An arginine set among glutamates on one helix was the most distinctive residue of the site on the target, a universal stress protein from Actinomycetes. Beside it lay a patch of leucine, alanine and valine side chains, bordered by loops with exposed backbone.

Target sequence: MDAQRTVLVGTDGSASSFTAVERAARLAADTRADLVIVCAYQPLSGPELVRAQEELGEEAYQVVGSAPAEESLRAARARAEAQGAAHVQLRAVEGDPVTVLVRVARECSADLLVVGNRGLRSLAGRLLGSVPADVARKAGVDVLIVHTT

The starting design was a helical minibinder of 69 residues: EEEIIALLEELIEHAEDMSVQEIQRILYRIIRLVRQRRRLSRRVRRMLRKAARRVPKQFRTALRILANR

Here is the predicted structure of the unmutated complex.
């Protein structure tokens, strides 16, 4: 049986996370795998949304909910396509980043989960940030941690 | 006002390294603090406009609206 392979990459919308997206896209292109790009978001509660709308009007949806994550995912898709990835799926998923990455990896039966190594700058230079380390412990699949800056 | 300034400094200094979630939470905290005030100082307005130039473009209009409040 010729099983289709899937590479999953997380982006948090930061500039450095797109390095991880580009690396994942190259791997997917080289191996003819599907690429899934996921971005976690946390919506505000109903009362918090109403408060944001009072100050921002209709622009509140551009600050809260899934819209900013969706915009970041479109940028990530453009980067991935420039690297040659042919089959790119985008997922904006509500939740904590670690939980979302692990859940989506299971849902899409990912063969490889790619994340950036953010967090080294905020510690004394030796530890992985909390998202990559937690993902590596919890994923249950091969994890590639891309060195970003 | 000092809390607003600290949050804006964080955006100005670090937005390109922040996640979407981090920026959203900081923006909501700023919105909450702005709602508590009748007027914003000239300094705060300038910092809101500066932060708008540093954040990803999907967040720029929100900061400009707050700067003109």
């Amino acid at each position: 049986m010729d099983a289709q392979r899937t590479v999953l990459v997380g982006t948090d919308g930061s500039a450095s996370s797109f390095t991880a997206v580009e690396r994942a896209a190259r791997l997917a292109a080289d191996t003819r795998a599907d690429l899934v790009i996921v971005c976690a978001y946390q919506p505000l509660s109903g009362p918090e949304l109403v408060r944001a709308q009072e100050e921002l009007g209709e622009e509140a949806y551009q600050v809260v909910g899934s819209a900013p994550a969706e915009e970041s995912l479109r940028a990530a898709r453009a980067r991935a396509e420039a690297q040659g990835a042919a089959h790119v799926q985008l997922r904006a998923v509500e939740g904590d980043p670690v939980t979302v990455l692990v859940r989506v990896a299971r849902e899409c039966s990912a063969d490889l989960l790619v994340v950036g190594n953010r967090g080294l700058r905020s510690l004394a230079g030796r530890l992985l940030g909390s998202v990559p380390a937690d993902v590596a412990r919890k994923a249950g699949v091969d994890v590639l941690i891309v060195h970003t800056t | 006002e000092e809390e607003i300034i600290a949050l804006l400094e964080e955006l100005i200094e670090h937005a390109e390294d922040m996640s979407v979630q981090e920026i959203q939470r900081i923006l909501y905290r700023i919105i909450r603090l702005v709602r508590q005030r009748r007027r914003l100082s000239r300094r705060v307005r300038r910092m809101l406009r500066k932060a708008a130039r540093r954040v990803p473009k999907q967040f720029r209009t929100a900061l400009r609206i707050l700067a003109n409040r």

All structures and binding outcomes described here were computed, and none was measured.

## Candidate 1

The binder edits Glu16→Lys and Gln21→Asn were together favored by the calculation. Position 16, in the first helix, kept its backbone hydrogen bond to target Ala15. In the second helix, Gln21 had bonded to the backbone of target Ala40 and Gly95 and rested against Tyr41, Gln42 and Pro97, whereas the shorter Asn kept only the Ala40 bond. Binder Val20 and Gln24 also lost contacts, but binder Lys57 gained a salt bridge to target Glu71, which may have helped. Both edits entered the working design.

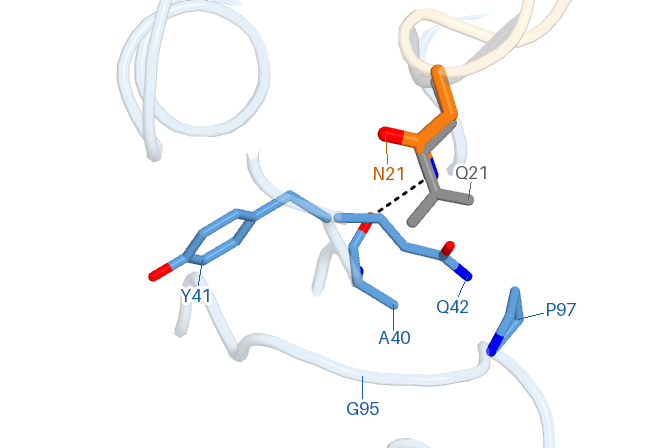
Gln21→Asn, with the old side chain in gray, the new one in orange, and target Ala40, Tyr41, Gln42, Gly95 and Pro97 in blue. Dashes in these pictures mark polar contacts in a single prediction; the text follows the consensus of the predictions, so the two can differ.

## Candidate 2

Gln24→Tyr with Lys57→Asn was strongly disfavored. Gln24, in the second helix, had touched target Leu44 and hydrogen-bonded to the Val63 backbone, while Tyr bonded to the Gln42 backbone instead. In the fourth helix, the short, neutral Asn57 lost the salt bridge to target Glu71. Either change could have been costly.

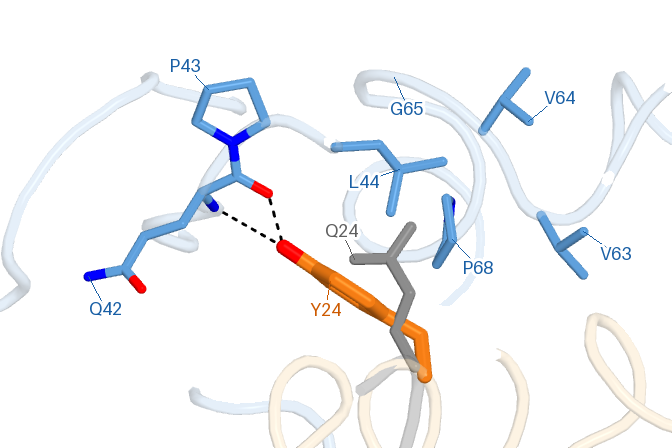
Gln24→Tyr near target Gln42, Leu44 and Val63.

## Candidate 3

The calculation was indifferent to Arg69→Lys at the binder's C-terminus. Lys preserved the salt bridge to target Glu55, adding packing and a hydrogen bond to that residue's backbone. Either positive side chain appeared sufficient, and Arg69 stayed.

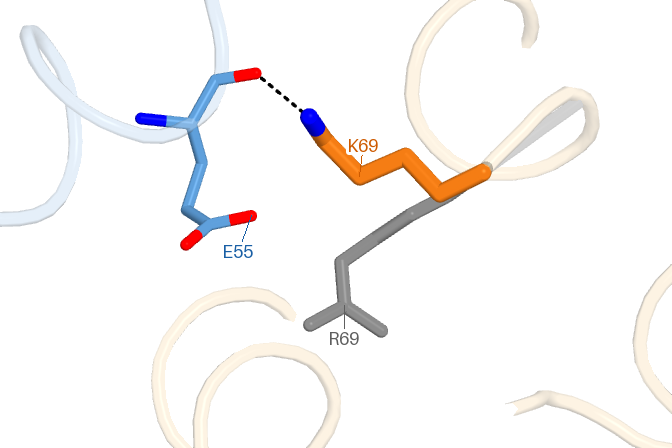
Arg69→Lys beside target Glu55.

## Candidate 4

Arg35→Gln, in the second helix, was favored by the calculation. Arg35 had formed a salt bridge with target Glu54 but lay close to the positive charge of target Arg51. Gln still packed against Arg51 and Glu55, and it hydrogen-bonded to Glu54 and Glu55. A neutral amide probably suited this mixed surface because it could engage the acids without repelling the arginine. The edit was carried forward.

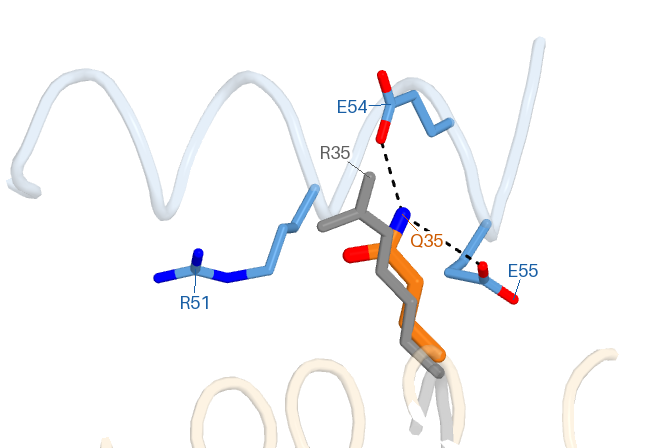
Arg35→Gln among target Arg51, Glu54 and Glu55.

## Candidate 5

The calculation strongly disfavored Glu22→Leu combined with Lys57→Ala. Position 22, in the second helix, only grazed target Ser122 with either side chain, while Ala57 gave up both packing and charge pairing with target Glu71. Several other contacts shifted as well. This second setback after removal of Lys57 suggested that its salt bridge mattered, although another edit accompanied it each time.

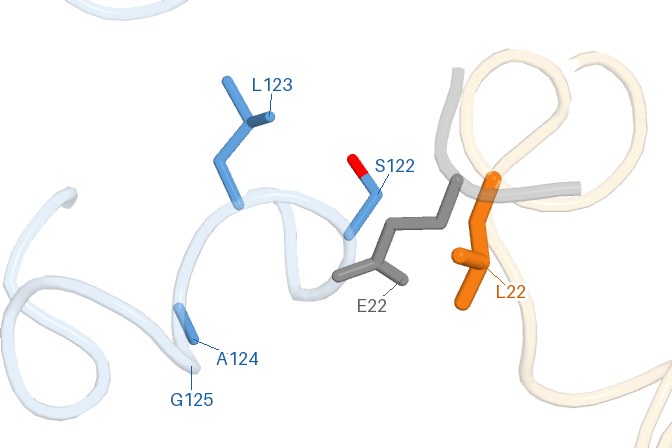
Glu22→Leu near target Ser122 and Leu123.

## Candidate 6

On its own, Asn21→Phe was heavily disfavored. The ring lay against target Tyr41, Gln42, Gly95, Asp96 and Pro97 but could not replace the hydrogen bond to the Ala40 backbone, which both Gln and Asn had made. Among other rearrangements, binder Tyr28 lost its bond to the backbone of target Val63. The position seemed to need a polar group more than broad packing.

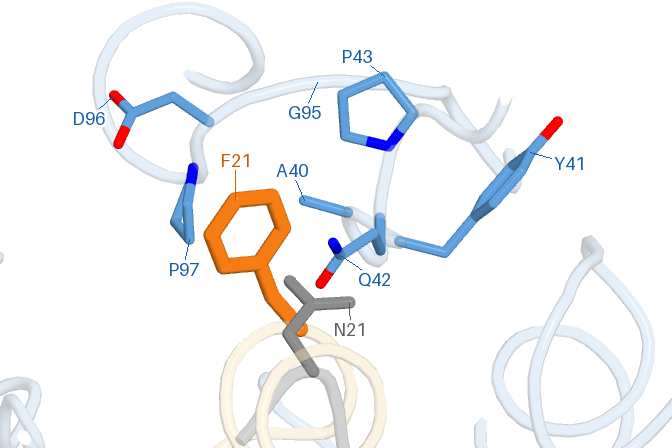
Asn21→Phe with target Ala40 to Pro43 and Gly95 to Pro97.

## Candidate 7

Two edits in the second helix, Tyr28→Phe and Arg32→Trp, were jointly favored. Tyr28 had touched target Leu44 and Val63 and bonded to the Val63 backbone. Phe lost that bond but extended its packing to Glu48 and Ala52. Trp32 rested against target Arg51 as Arg32 had, without the like charge. Better nonpolar packing, reduced repulsion or both could explain the gain, and both edits joined the working design.

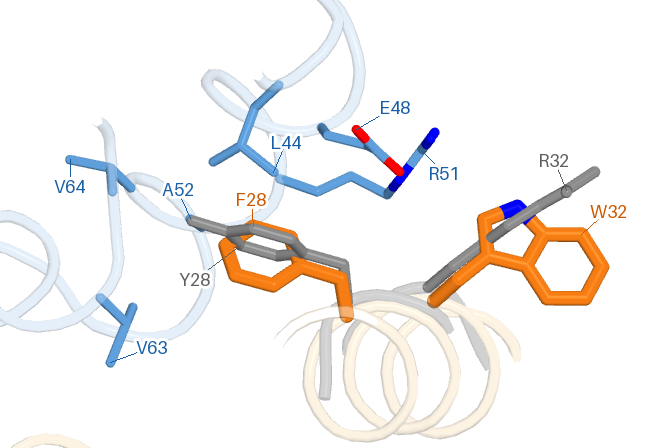
Tyr28→Phe and Arg32→Trp with target Leu44, Glu48, Arg51, Ala52 and Val63.

## Candidate 8

Val44→Ala with Lys57→Arg was neither favored nor disfavored. Binder position 44, in the third helix, had no lasting contact with the target in either form. Arg57 kept the salt bridge to target Glu71 and added packing, consistent with charge being the main requirement there. Neither edit was retained.

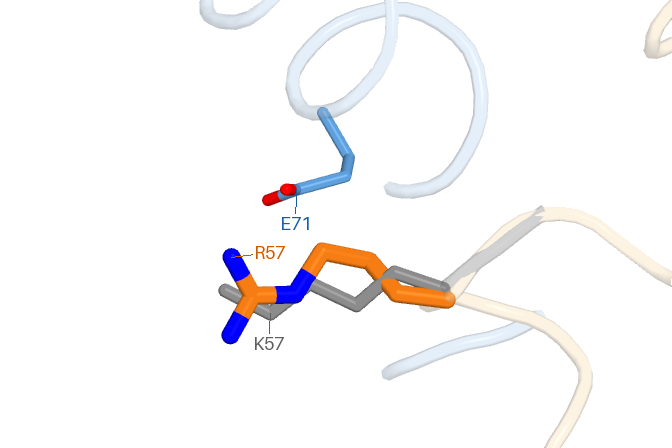
Lys57→Arg beside target Glu71.

## Candidate 9

Pairing Asp17→Glu with Lys57→Arg left the calculated outcome about the same. Asp17, in the first helix, had brushed target Ser14, Arg118 and Arg121, and Glu brushed only Ser14. Arg57 again paired with target Glu71. Both edits conserved charge, which probably explained their tolerance, and the working design stood.

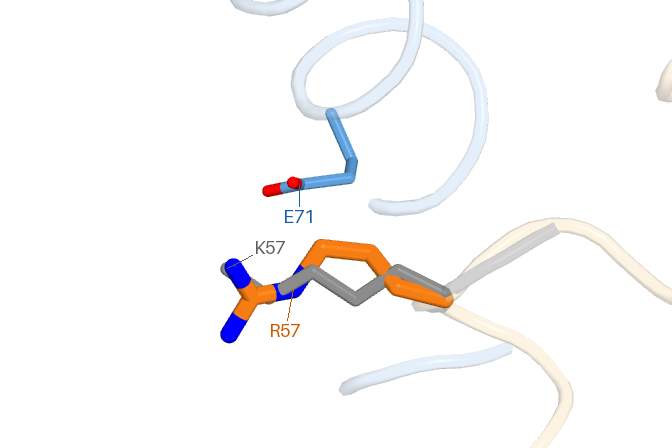
Lys57→Arg and target Glu71.

## Candidate 10

Trp32→Arg together with Arg42→Pro made no appreciable difference to the calculation. Binder position 42, in the third helix, did not engage the target before or after. Arg32 brought a positive charge back beside target Arg51 without evident cost. This hinted that Phe28 had mattered more than Trp32 in candidate 7, although the proline prevented a clean comparison. The edits were not adopted.

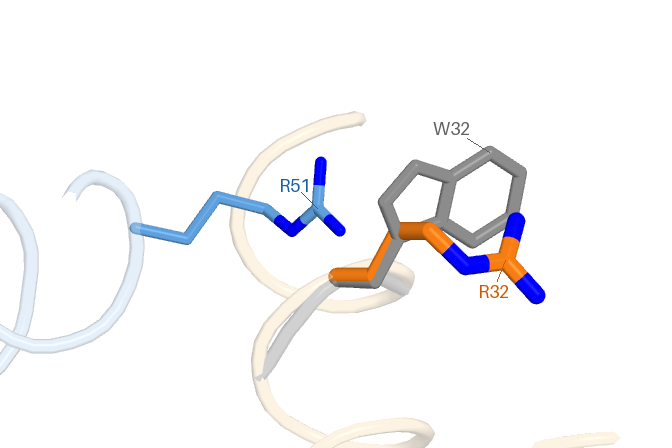
Trp32→Arg next to target Arg51.

## Candidate 11

The combination of Asp17→Glu and Leu66→Glu was disfavored by the calculation. Glu17 made only glancing contacts with target Ser14, Ala15, Ser16 and Arg121. Leu66, in the fourth helix, had packed against target Leu56, whereas Glu lost that contact and placed a negative charge near target Glu55. Exchanging nonpolar packing for repulsion was the likelier cause.

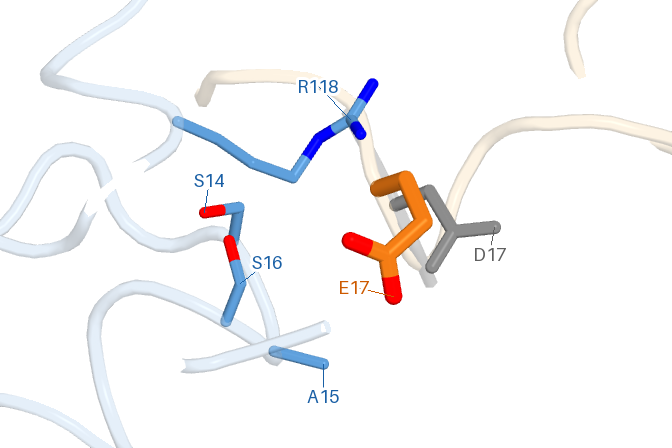
Asp17→Glu near target Ser14, Ala15, Ser16 and Arg118.

## Candidate 12

Asp17→Glu alone was neutral in the calculation. A hydrogen bond from its backbone to target Arg118 replaced the faint contacts of Asp without evident benefit, so Asp17 remained. This result pointed to Leu66→Glu as the damaging edit in candidate 11.

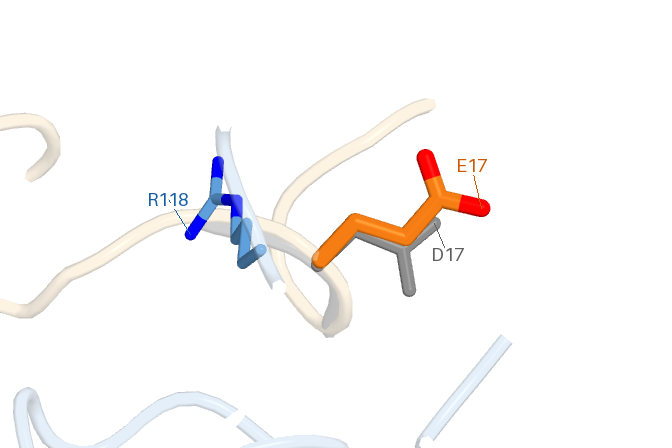
Asp17→Glu beside target Arg118.

## Candidate 13

The calculation showed no preference for or against Val20→Asn, at the start of the second helix. Asn kept the backbone hydrogen bond to target Asp12 and added a bond to target Ser72, but binder Asn21 lost its bond to target Ala40. Gain and loss may have cancelled, and Val20 was kept.

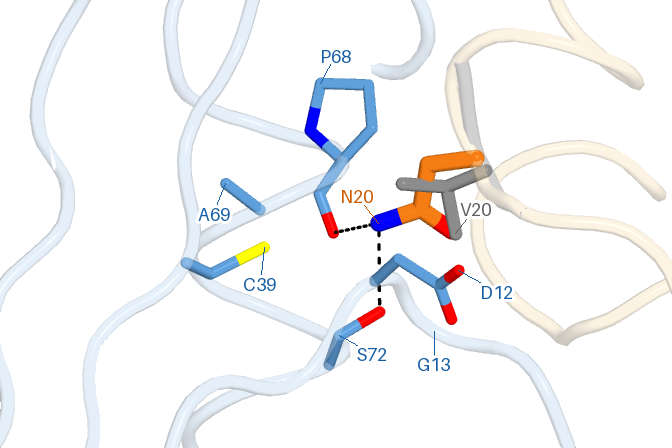
Val20→Asn with target Asp12, Cys39, Pro68 and Ser72.

## Candidate 14

Asp17→Gly with Ala62→Val was disfavored by a wide margin. Gly17 retained only a faint contact with target Ser14. Ala62, in the fourth helix, had sat against target Leu56, and Val reached Val63 as well. The contacts did not explain the loss. Glycine may have loosened the first helix, or the branched valine may have crowded a close fit.

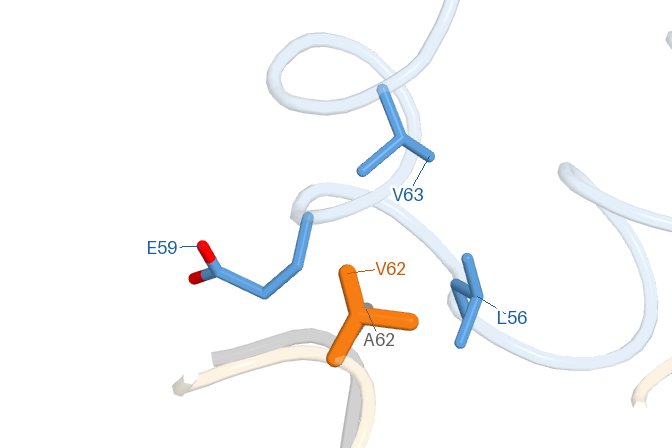
Ala62→Val facing target Leu56, Glu59 and Val63.

## Candidate 15

With Asp17→Glu and Phe28→His, the candidate came out level with the working design and did not replace it. Glu17 only skimmed target Ser14. His28 kept the packing against target Leu44, lost that against Glu48, Ala52 and Val63, and bonded to the Val63 backbone. Since these contacts resembled those of the earlier Tyr28, the wider packing of Phe was unlikely to be the whole explanation for candidate 7.

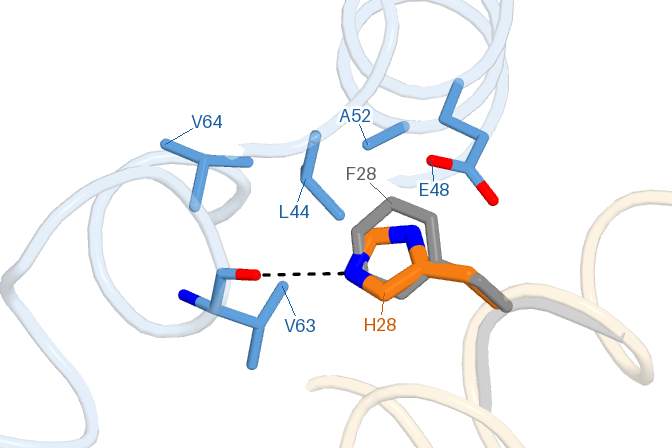
Phe28→His among target Leu44, Glu48, Ala52 and Val63.

## Candidate 16

Val20→Phe plus Phe28→Asn was strongly disfavored by the calculation. Phe20 kept the backbone bond to target Asp12 and packed against Asp12, Cys39, Tyr41, Pro68 and Ala69, while binder Phe59 lost its contact with Pro68. Asn28 scarcely reached target Leu44 and Glu48. Removing the ring from that patch was a plausible cause, though added bulk at position 20 could also have contributed.

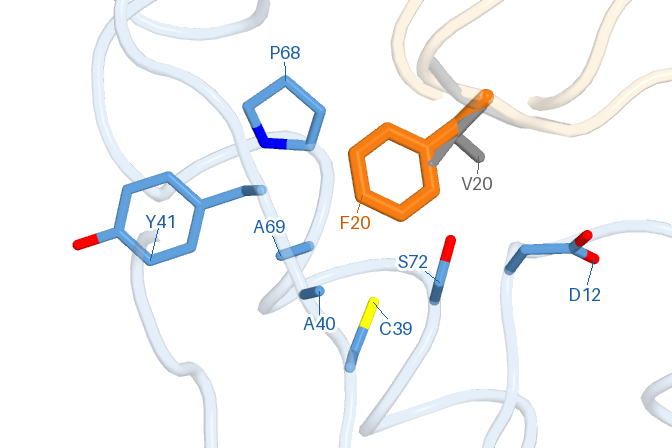
Val20→Phe with target Asp12, Cys39, Tyr41, Pro68 and Ala69.

## Candidate 17

The reversion Lys16→Glu was neither favored nor disfavored, and Lys16 stayed. Glu added packing against target Ala15 and kept the bond between the two backbones, which required no particular side chain. Tolerance of this charge reversal suggested that Gln21→Asn had driven the gain in candidate 1, although the surrounding design had since changed.

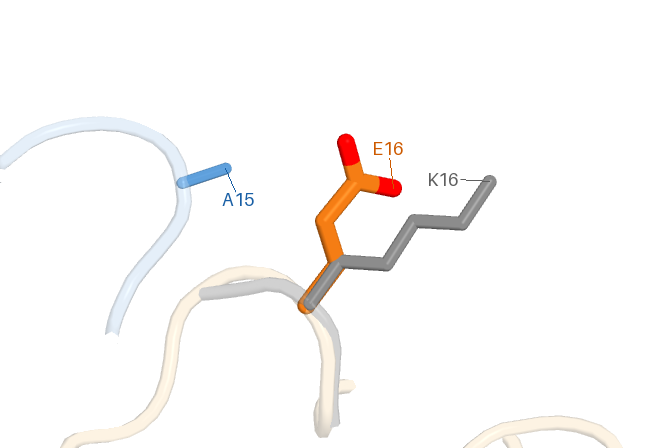
Lys16→Glu beside target Ala15.

## The resulting design

The best design overall was candidate 7, which carried Glu16→Lys, Gln21→Asn, Tyr28→Phe, Arg32→Trp and Arg35→Gln. The calculation strongly favored it over the starting design, and its interface was predicted with confidence.

Final sequence: EEEIIALLEELIEHAKDMSVNEIQRILFRIIWLVQQRRRLSRRVRRMLRKAARRVPKQFRTALRILANR

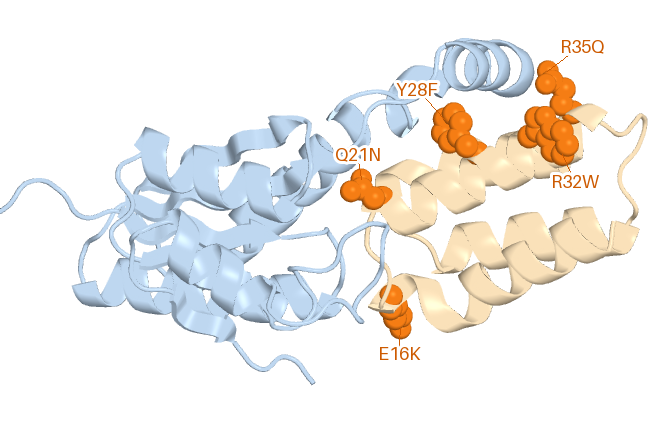
The whole final complex, with the target in pale blue, the binder in pale orange, and side chains that differ from the start as orange spheres.

## What the predictions favored

The binder's second and fourth helices carried most of the modelled interface. Binder Leu27, Phe28, Ile31, Phe59, Ala62, Ile65 and Leu66 covered the nonpolar surface formed by target Leu44, Leu56, Val63 and Pro68. The predictions favored a ring at position 28, with Phe and His comparable, and nonpolar Leu over Glu at 66.

Around that core, they favored a small amide at binder position 21 for the backbone of target Ala40, and a neutral hydrogen-bonding side chain at 35, between target Arg51 and the neighboring glutamates. Lys or Arg served at binder positions 57 and 69, opposite target Glu71 and Glu55 respectively. Binder Gln24 and Gln58 supplied further hydrogen bonds, although Gln58 was never varied. Positions 16 and 32 tolerated changes of charge.

The clearest things to avoid in the binder were a bulky aromatic at 21, arginine at 35 and an acid at 66. Loss of the charge at 57, Tyr at 24, Asn at 28, Phe at 20, Val at 62, Gly at 17 and Leu at 22 appeared only in strongly disfavored pairs, so their individual predicted costs remained uncertain.